# Substitutions in a minibinder against a GNAT family N-acetyltransferase

The binder covered a patch of helices, strands and loops on its target, a GNAT family N-acetyltransferase. Aromatic and aliphatic side chains lined part of this surface, flanked by proline-containing loops, a lysine and an arginine. All structures and binding outcomes here were computed predictions, not experimental measurements.

Target sequence: MSTPLVALRPTTEGEFPELFERAVESFAAGVGPARDLEPASALRYARESIAKLVPNGLHSPHQLIYTAWAGDVMVGSVWIGTAGPIPYIYNLEVLADQRGRGYGRAIMLATADECRRLGYHRLDLNVFADNAAALNLYTSLGYTVVSQQMRREL

Starting binder, 66 residues: MSNFEDYSEEEKEILSEVYNLLMRIFYRKYGYLNQDELFQFFDEMEKYFEGMSPEEVLELVEELYR

Structure prediction before any mutation:
Amino acid sequence: MSTPLVALRPTTEGEFPELFERAVESFAAGVGPARDLEPASALRYARESIAKLVPNGLHSPHQLIYTAWAGDVMVGSVWIGTAGPIPYIYNLEVLADQRGRGYGRAIMLATADECRRLGYHRLDLNVFADNAAALNLYTSLGYTVVSQQMRREL
Amino acid sequence: MSNFEDYSEEEKEILSEVYNLLMRIFYRKYGYLNQDELFQFFDEMEKYFEGMSPEEVLELVEELYR
């Protein structure tokens, strides 16, 4: 009901370096603990791996990389891969100073609308288990589990 | 440089196609994407590319995709 509206815009060359590094940091923060990687190793792995999605930067095919805007204020970004038959969200972020205002939900809704406009009928993502706020958001938007890796300490 | 900064523009276009095809091979095999598993797949496939030019890698990956 009180979800703000956002517009997705193509990421500019000036915006991309910081967006790329934030995506690297976000993935490293999840995969590092999940794989018991030291923080520096997780960042190196994340940076090297994410760079392979965009060998030619913003000109790389099948990567839809948007900034999200509330009016003239940038509030976040979303990175969508379309190489396969189902679009996949590699990263969705709300900028630190814009959190707690419903923009995560707004960006997810705008992303689903864009994917529908492009002819897609499904949208996939992954979330690490320690991100309870993201899990709750995605469930409320109708996402369901496709697969799960689980661990028990003995 | 994993890291594509030392490649020419033509080579970056070739490498973009290489990774796009690898992503499609991954989707064909598994039916959905997991980001960490995709990146590990990239690492495993790259072992077969050692010593090859971007053009040679593209030819190999195109053959695998067919």

The binder's first helix lay along the target loops, while its second faced target Phe27, Ile50, Tyr88 and Tyr90. Each design was compared with the parent sequence, the best found up to that point.

## p.Gln35Met

Binder Gln35, in the second helix, packed against target Phe27, Tyr88 and Tyr90 and made a backbone hydrogen bond to Tyr88. With methionine there, the design ranked better and became the parent sequence. Met35 kept those contacts and also reached target Ile50. A flexible, nonpolar chain probably suited these hydrophobic neighbors better than an amide. Nearby, binder Asp43 replaced Asp36 in hydrogen bonding to target Tyr45.

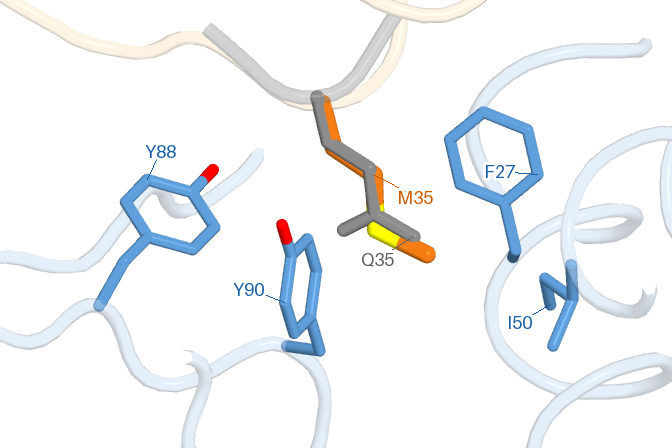
The p.Gln35Met substitution beside target Phe27, Ile50, Tyr88 and Tyr90, with the old side chain gray, the new one orange and target residues blue. Dashes in these pictures mark polar contacts in a single prediction; the description keeps to bonds found in a majority of the models.

## p.Glu13Ile

In the first helix, binder Glu13 only grazed target Asn56. Isoleucine left predicted binding essentially unchanged, and the parent sequence stayed. The contact remained marginal, suggesting that the charge contributed little.

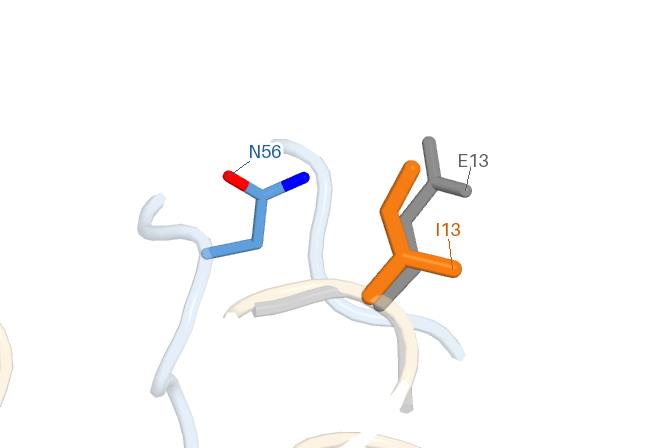
The p.Glu13Ile substitution near target Asn56.

## p.Glu46Trp

Binder Glu46, in the second helix, formed a salt bridge with target Lys52. Predicted affinity decreased sharply with tryptophan. The indole found no lasting contact and could not replace the negative charge, which likely explained the drop.

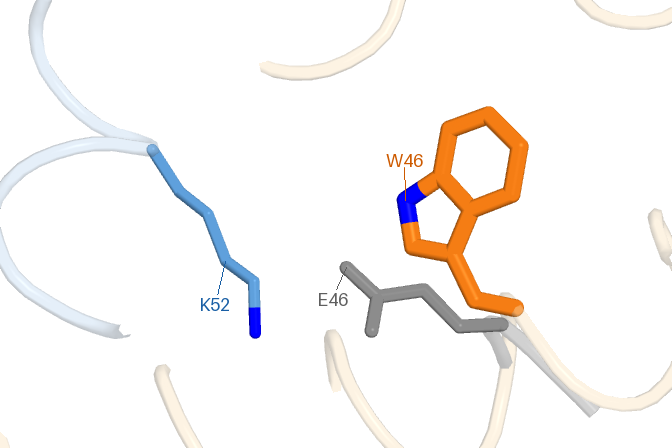
The p.Glu46Trp substitution near target Lys52.

## p.Ser16Ala, p.Leu33Val, p.Phe39Met and p.Glu46Met

Binder Ser16 touched target Pro55 and Pro61, Leu33 touched Tyr88, and Glu46 paired with Lys52. Binder Phe39 sat against target Phe27, Ser49, Ile50 and Leu53. The combination ranked far worse. Ala16 lost Pro61, Val33 scarcely reached Tyr88, Met39 lost Phe27 and Ile50, and the salt bridge vanished. Thinner packing and the missing charge may both have contributed.

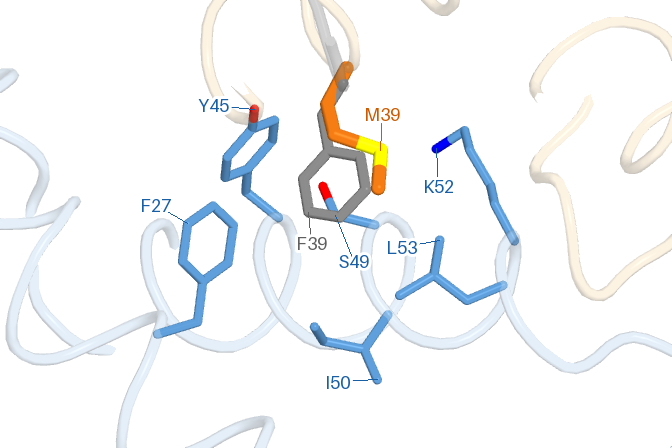
The p.Phe39Met substitution among target Phe27, Tyr45, Ser49, Ile50, Lys52 and Leu53.

## p.Phe42Asp

The ring of binder Phe42, in the second helix, rested on target Lys52. Aspartate was computed to be highly unfavorable. No reliable bound structure emerged, so any explanation is tentative, but the ring may have covered the lysine's hydrocarbon stem in a way a short carboxylate could not.

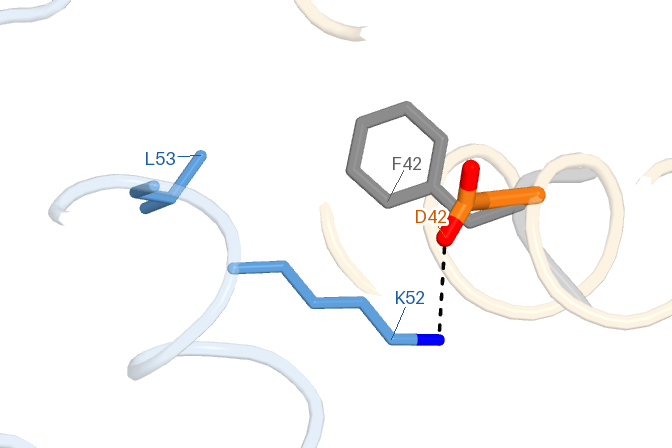
The p.Phe42Asp substitution near target Lys52 and Leu53.

## p.Val18Ile, p.Glu37Gln, p.Tyr48Leu and p.Ser53Thr

None of these binder positions made steady contact with the target. Predicted binding was greatly reduced. Gln37 brushed target Gln149, and binder Asp43 lost its hydrogen bond to target Tyr45. These small shifts did not explain so large a decline.

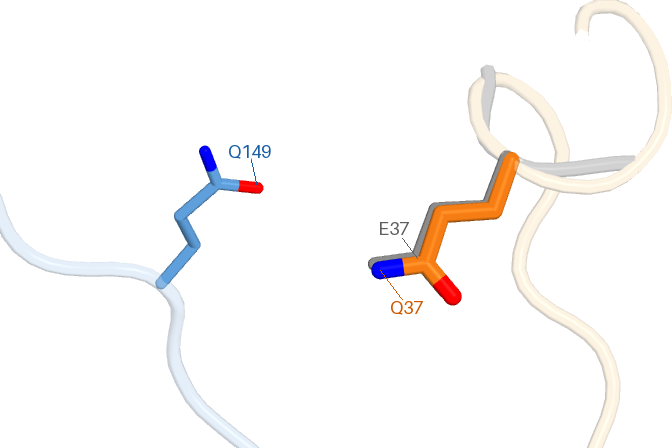
The p.Glu37Gln substitution near target Gln149.

## p.Glu9Asp

Binder Glu9, early in the first helix, lay just within reach of target Asn56. The aspartate design ranked about the same and was not kept. Its shorter side chain lost the contact, which apparently mattered little.

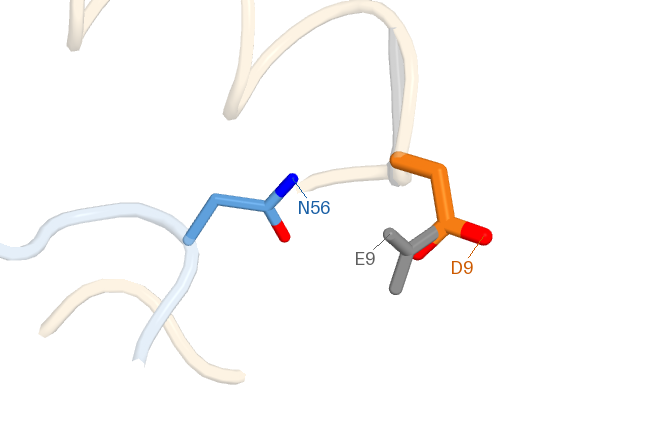
The p.Glu9Asp substitution near target Asn56.

## p.Lys12Met, p.Met23Gln, p.Leu33Tyr and p.Asn34Tyr

Binder Lys12 packed against target Pro55 and Asn56, and Met23 against Leu53 and Ala83. In the binder's interhelical loop, Leu33 touched target Tyr88 and Asn34 hydrogen bonded to Asn126. Predicted affinity decreased steeply. Gln23 and Tyr33 gained hydrogen bonds to target Gln63 and Tyr90, respectively, but Met12 and Tyr34 made only glancing contacts. The gains seemingly failed to offset the losses.

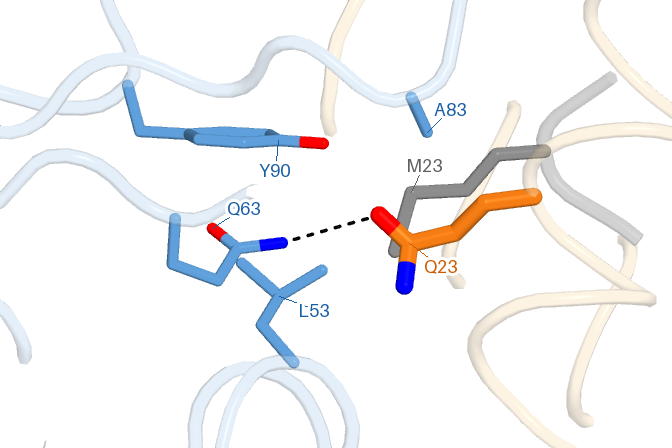
The p.Met23Gln substitution among target Leu53, Gln63, Ala83 and Tyr90.

## p.Phe4Ile, p.Tyr19Phe, p.Leu38Met and p.Phe39Tyr

Binder Phe4 covered target Ala51, Lys52 and Pro55, Tyr19 met Lys52, Leu38 skimmed Tyr90, and Phe39 occupied the patch around Ile50. This design ranked much worse. Ile4 and Phe19 both left Lys52, Met38 lost Tyr90, and Tyr39 exchanged Ile50 for Tyr45. Uncovering the lysine may have been costly, though no substitution was isolated.

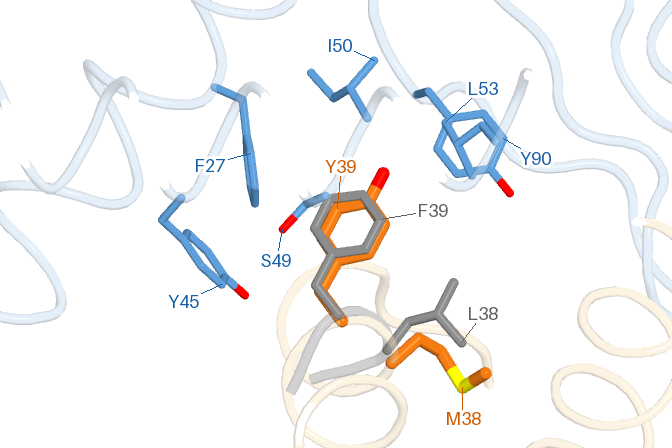
The p.Phe39Tyr and p.Leu38Met substitutions near target Phe27, Tyr45, Ile50 and Tyr90.

## p.Phe4Glu

From the N-terminal loop, binder Phe4 leaned on target Ala51, Lys52 and Pro55. Glutamate reduced predicted binding. It held no steady contact, even with the lysine, suggesting that this spot favored nonpolar packing over an added charge.

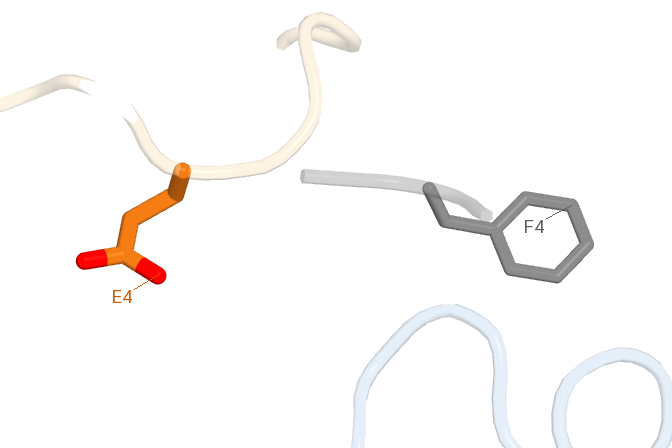
The p.Phe4Glu substitution, with the old binder laid onto the new pose and no target residue close enough to draw.

## p.Glu13Tyr

Binder Glu13, at the fringe of target Asn56, was next replaced by tyrosine. Predicted affinity hardly moved, and the parent sequence was retained. The ring found no stable partner, consistent with a peripheral position.

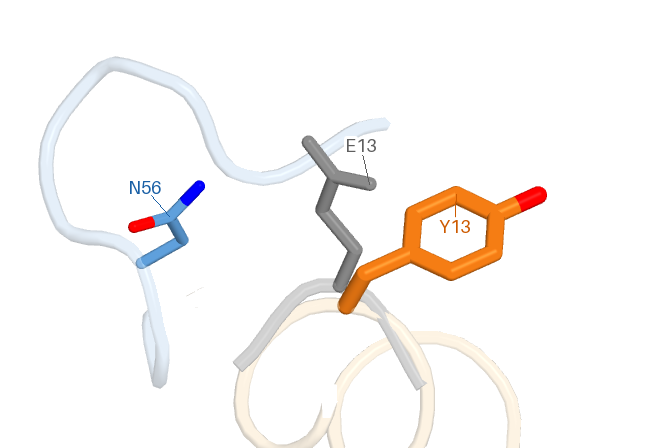
The p.Glu13Tyr substitution near target Asn56.

## p.Leu15Ile, p.Asn20His, p.Met35Tyr and p.Leu38Arg

Binder Leu15 touched target Pro55, and Asn20 touched His62 and Ala83. Binder Met35 nestled among the target aromatics, with Leu38 barely meeting Tyr90. The set was computed to be strongly unfavorable. The model could not place the binder with confidence, so crowding by the bulky Tyr35 remained only a guess.

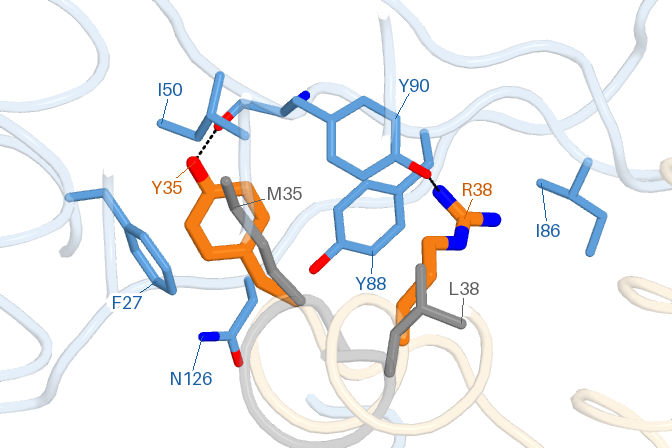
The p.Met35Tyr and p.Leu38Arg substitutions near target Phe27, Ile50, Tyr88 and Tyr90.

## p.Met1Val, p.Ser16Tyr, p.Arg24Lys and p.Glu46Tyr

Binder Met1 had no steady partner, whereas Ser16 met target Pro55 and Pro61. Binder Arg24 hydrogen bonded to target His62 and the Ala83 backbone, and Glu46 paired with Lys52. Predicted binding was severely reduced. No trustworthy pose resulted, although removing Glu46 fitted the earlier declines, and Tyr16 may have crowded the prolines.

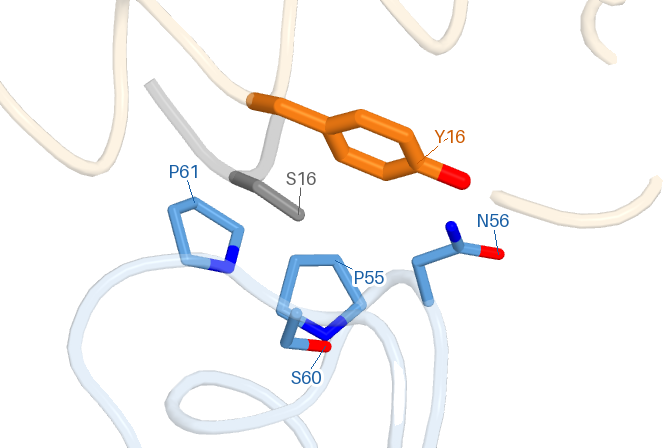
The p.Ser16Tyr substitution near target Pro55, Asn56, Ser60 and Pro61.

## p.Lys12Met

Binder Lys12, which lay against target Pro55 and Asn56, was now changed alone. The design ranked far worse. Met12 lost Asn56 and only grazed Pro55, while binder Leu15 also left that proline. Lysine's long stem and charged tip may have helped seat the first helix. This substitution could therefore have accounted for the decline in the earlier combination containing it.

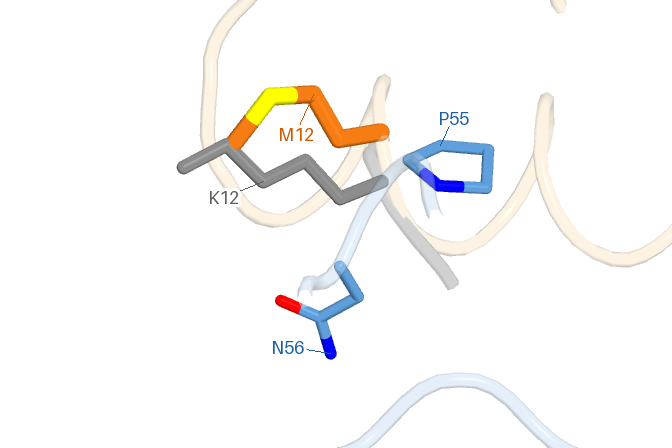
The p.Lys12Met substitution beside target Pro55 and Asn56.

## p.Ser16Ala, p.Asn20Glu, p.Met35Gln and p.Phe49Met

Binder Ser16 contacted target Pro55 and Pro61, Asn20 contacted His62 and Ala83, and Met35 reached Ile50 among the aromatics. Binder Phe49 had no steady partner. A large decrease in predicted affinity followed. Gln35 gave up Ile50, reversing the earlier gain. Ala16 lost Pro61, Glu20 shifted from Ala83 to Pro61, and binder Arg24 lost its bond to Ala83, so both helices may have suffered.

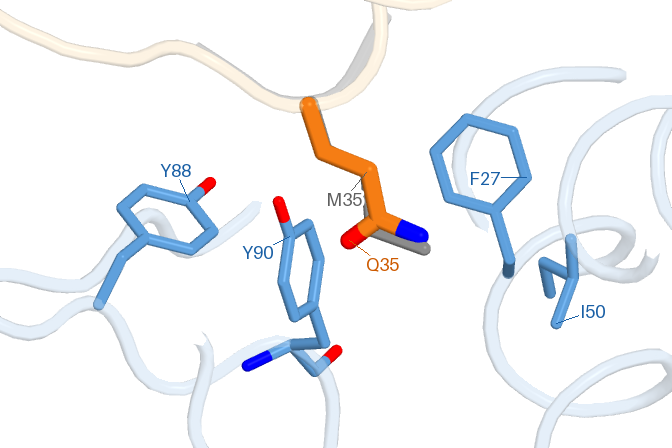
The p.Met35Gln substitution among target Phe27, Ile50, Tyr88 and Tyr90.

## p.Leu33Val, p.Met35Ile, p.Phe42Tyr and p.Asp43Phe

Binder Leu33 and Met35 both touched target Tyr88, and Phe42 rested on Lys52. Binder Asp43 bonded to target Tyr45 and formed a salt bridge with Lys52. Together, the substitutions were computed to be very unfavorable. Val33 made a backbone hydrogen bond to Tyr88 and Tyr42 kept Lys52. However, Ile35 missed Phe27 and Ile50, and Phe43 lost aspartate's polar interactions; either loss was a plausible cause.

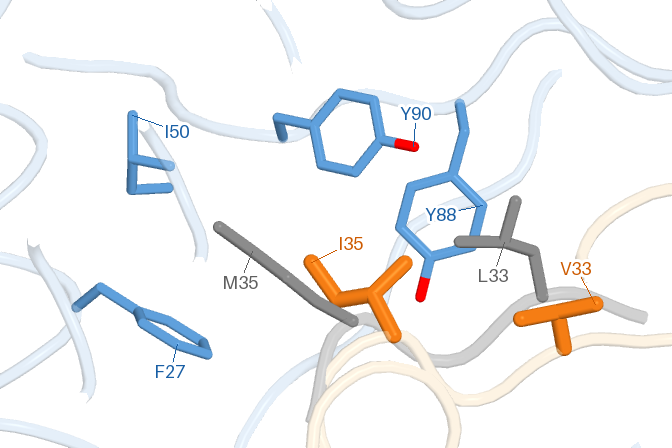
The p.Met35Ile and p.Leu33Val substitutions near target Phe27, Ile50, Tyr88 and Tyr90.

## p.Glu9Asn

Binder Glu9, in faint contact with target Asn56, became a neutral asparagine. Predicted binding was effectively unchanged, leaving the parent sequence in place. Asn9 touched Asn56 just as lightly, so the charge appeared dispensable.

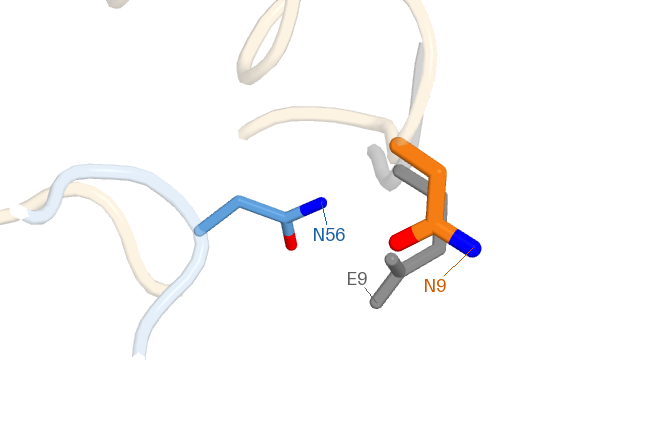
The p.Glu9Asn substitution near target Asn56.

## p.Asn3His, p.Arg24Thr, p.Asn34Trp and p.Met35Leu

Binder Asn3 lacked steady contacts, Arg24 bonded to target His62 and Ala83, Asn34 bonded to Asn126, and Met35 filled the aromatic patch. The design ranked much worse. Thr24 and Trp34 lost those hydrogen bonds, and Leu35 kept only Tyr90. Branched leucine perhaps lacked methionine's reach, but its effect could not be separated from the others.

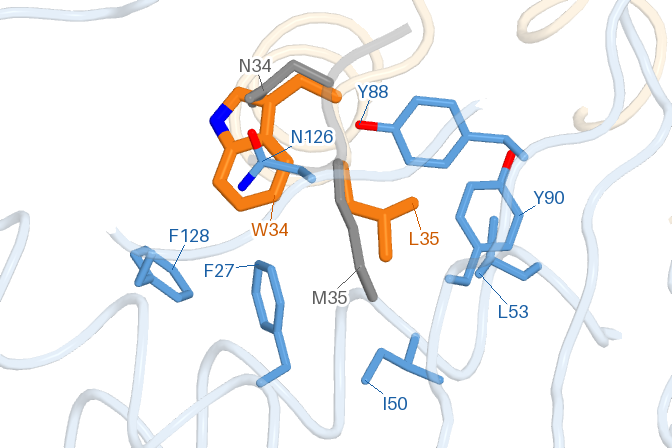
The p.Met35Leu and p.Asn34Trp substitutions near target Phe27, Ile50, Tyr88, Tyr90 and Asn126.

## p.Glu13Ala, p.Ser16Ala, p.Met23Thr and p.Phe49Met

Binder Glu13 grazed target Asn56, Ser16 touched Pro55 and Pro61, Met23 touched Leu53 and Ala83, and Phe49 made no steady contact. Predicted binding improved, and all four substitutions were carried forward. Ala16 kept only Pro55 and Thr23 only Ala83, but binder Asn20 gained a hydrogen bond to the target Pro61 backbone and Leu38 packed against Tyr90. Smaller side chains may have let the first helix settle better. No substitution could be credited alone, especially as Ala16 and Met49 had also appeared in a design that ranked far worse.

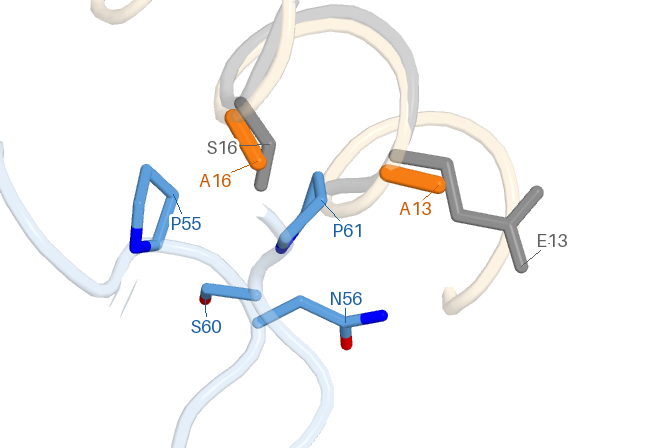
The p.Ser16Ala and p.Glu13Ala substitutions near target Pro55, Asn56, Ser60 and Pro61.

## The final design

The best design combined p.Gln35Met with p.Glu13Ala, p.Ser16Ala, p.Met23Thr and p.Phe49Met. It ranked far better than the starting binder, and its interface was predicted with confidence.

Final sequence: MSNFEDYSEEEKAILAEVYNLLTRIFYRKYGYLNMDELFQFFDEMEKYMEGMSPEEVLELVEELYR

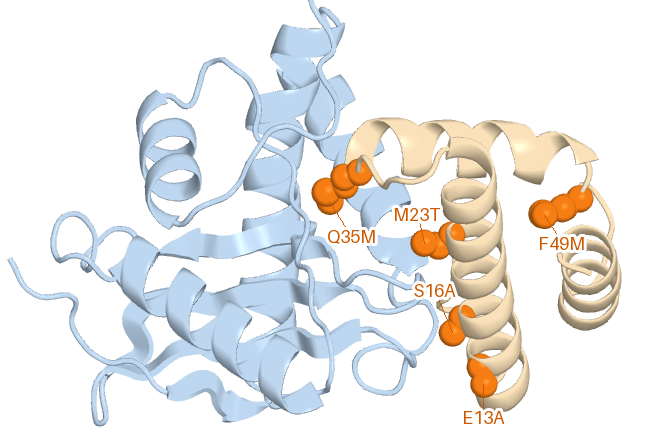
The final complex, with the target pale blue, the binder pale orange and side chains differing from the start as orange spheres.

## What this target wants from a binder

The predictions favored nonpolar packing around target Phe27, Ile50, Tyr88 and Tyr90, with flexible methionine at binder position 35. Phenylalanine at 39 also covered this patch, although its alternatives were tested only in combinations. Around target Lys52, they favored aromatic rings at binder positions 4 and 42 and a carboxylate at 46, with Asp43 adding another salt bridge.

Along the target loops, the preferred binder kept Lys12, had small residues at 16 and 23, and made hydrogen bonds through Asn20, Arg24 and Asn34; only Lys12 was tested alone. Binder positions 9 and 13 tolerated variety. The predictions argued against acids at 4 or 42, methionine at 12 and removing the charge at 46, and, less conclusively, against branched or bulky residues at 35.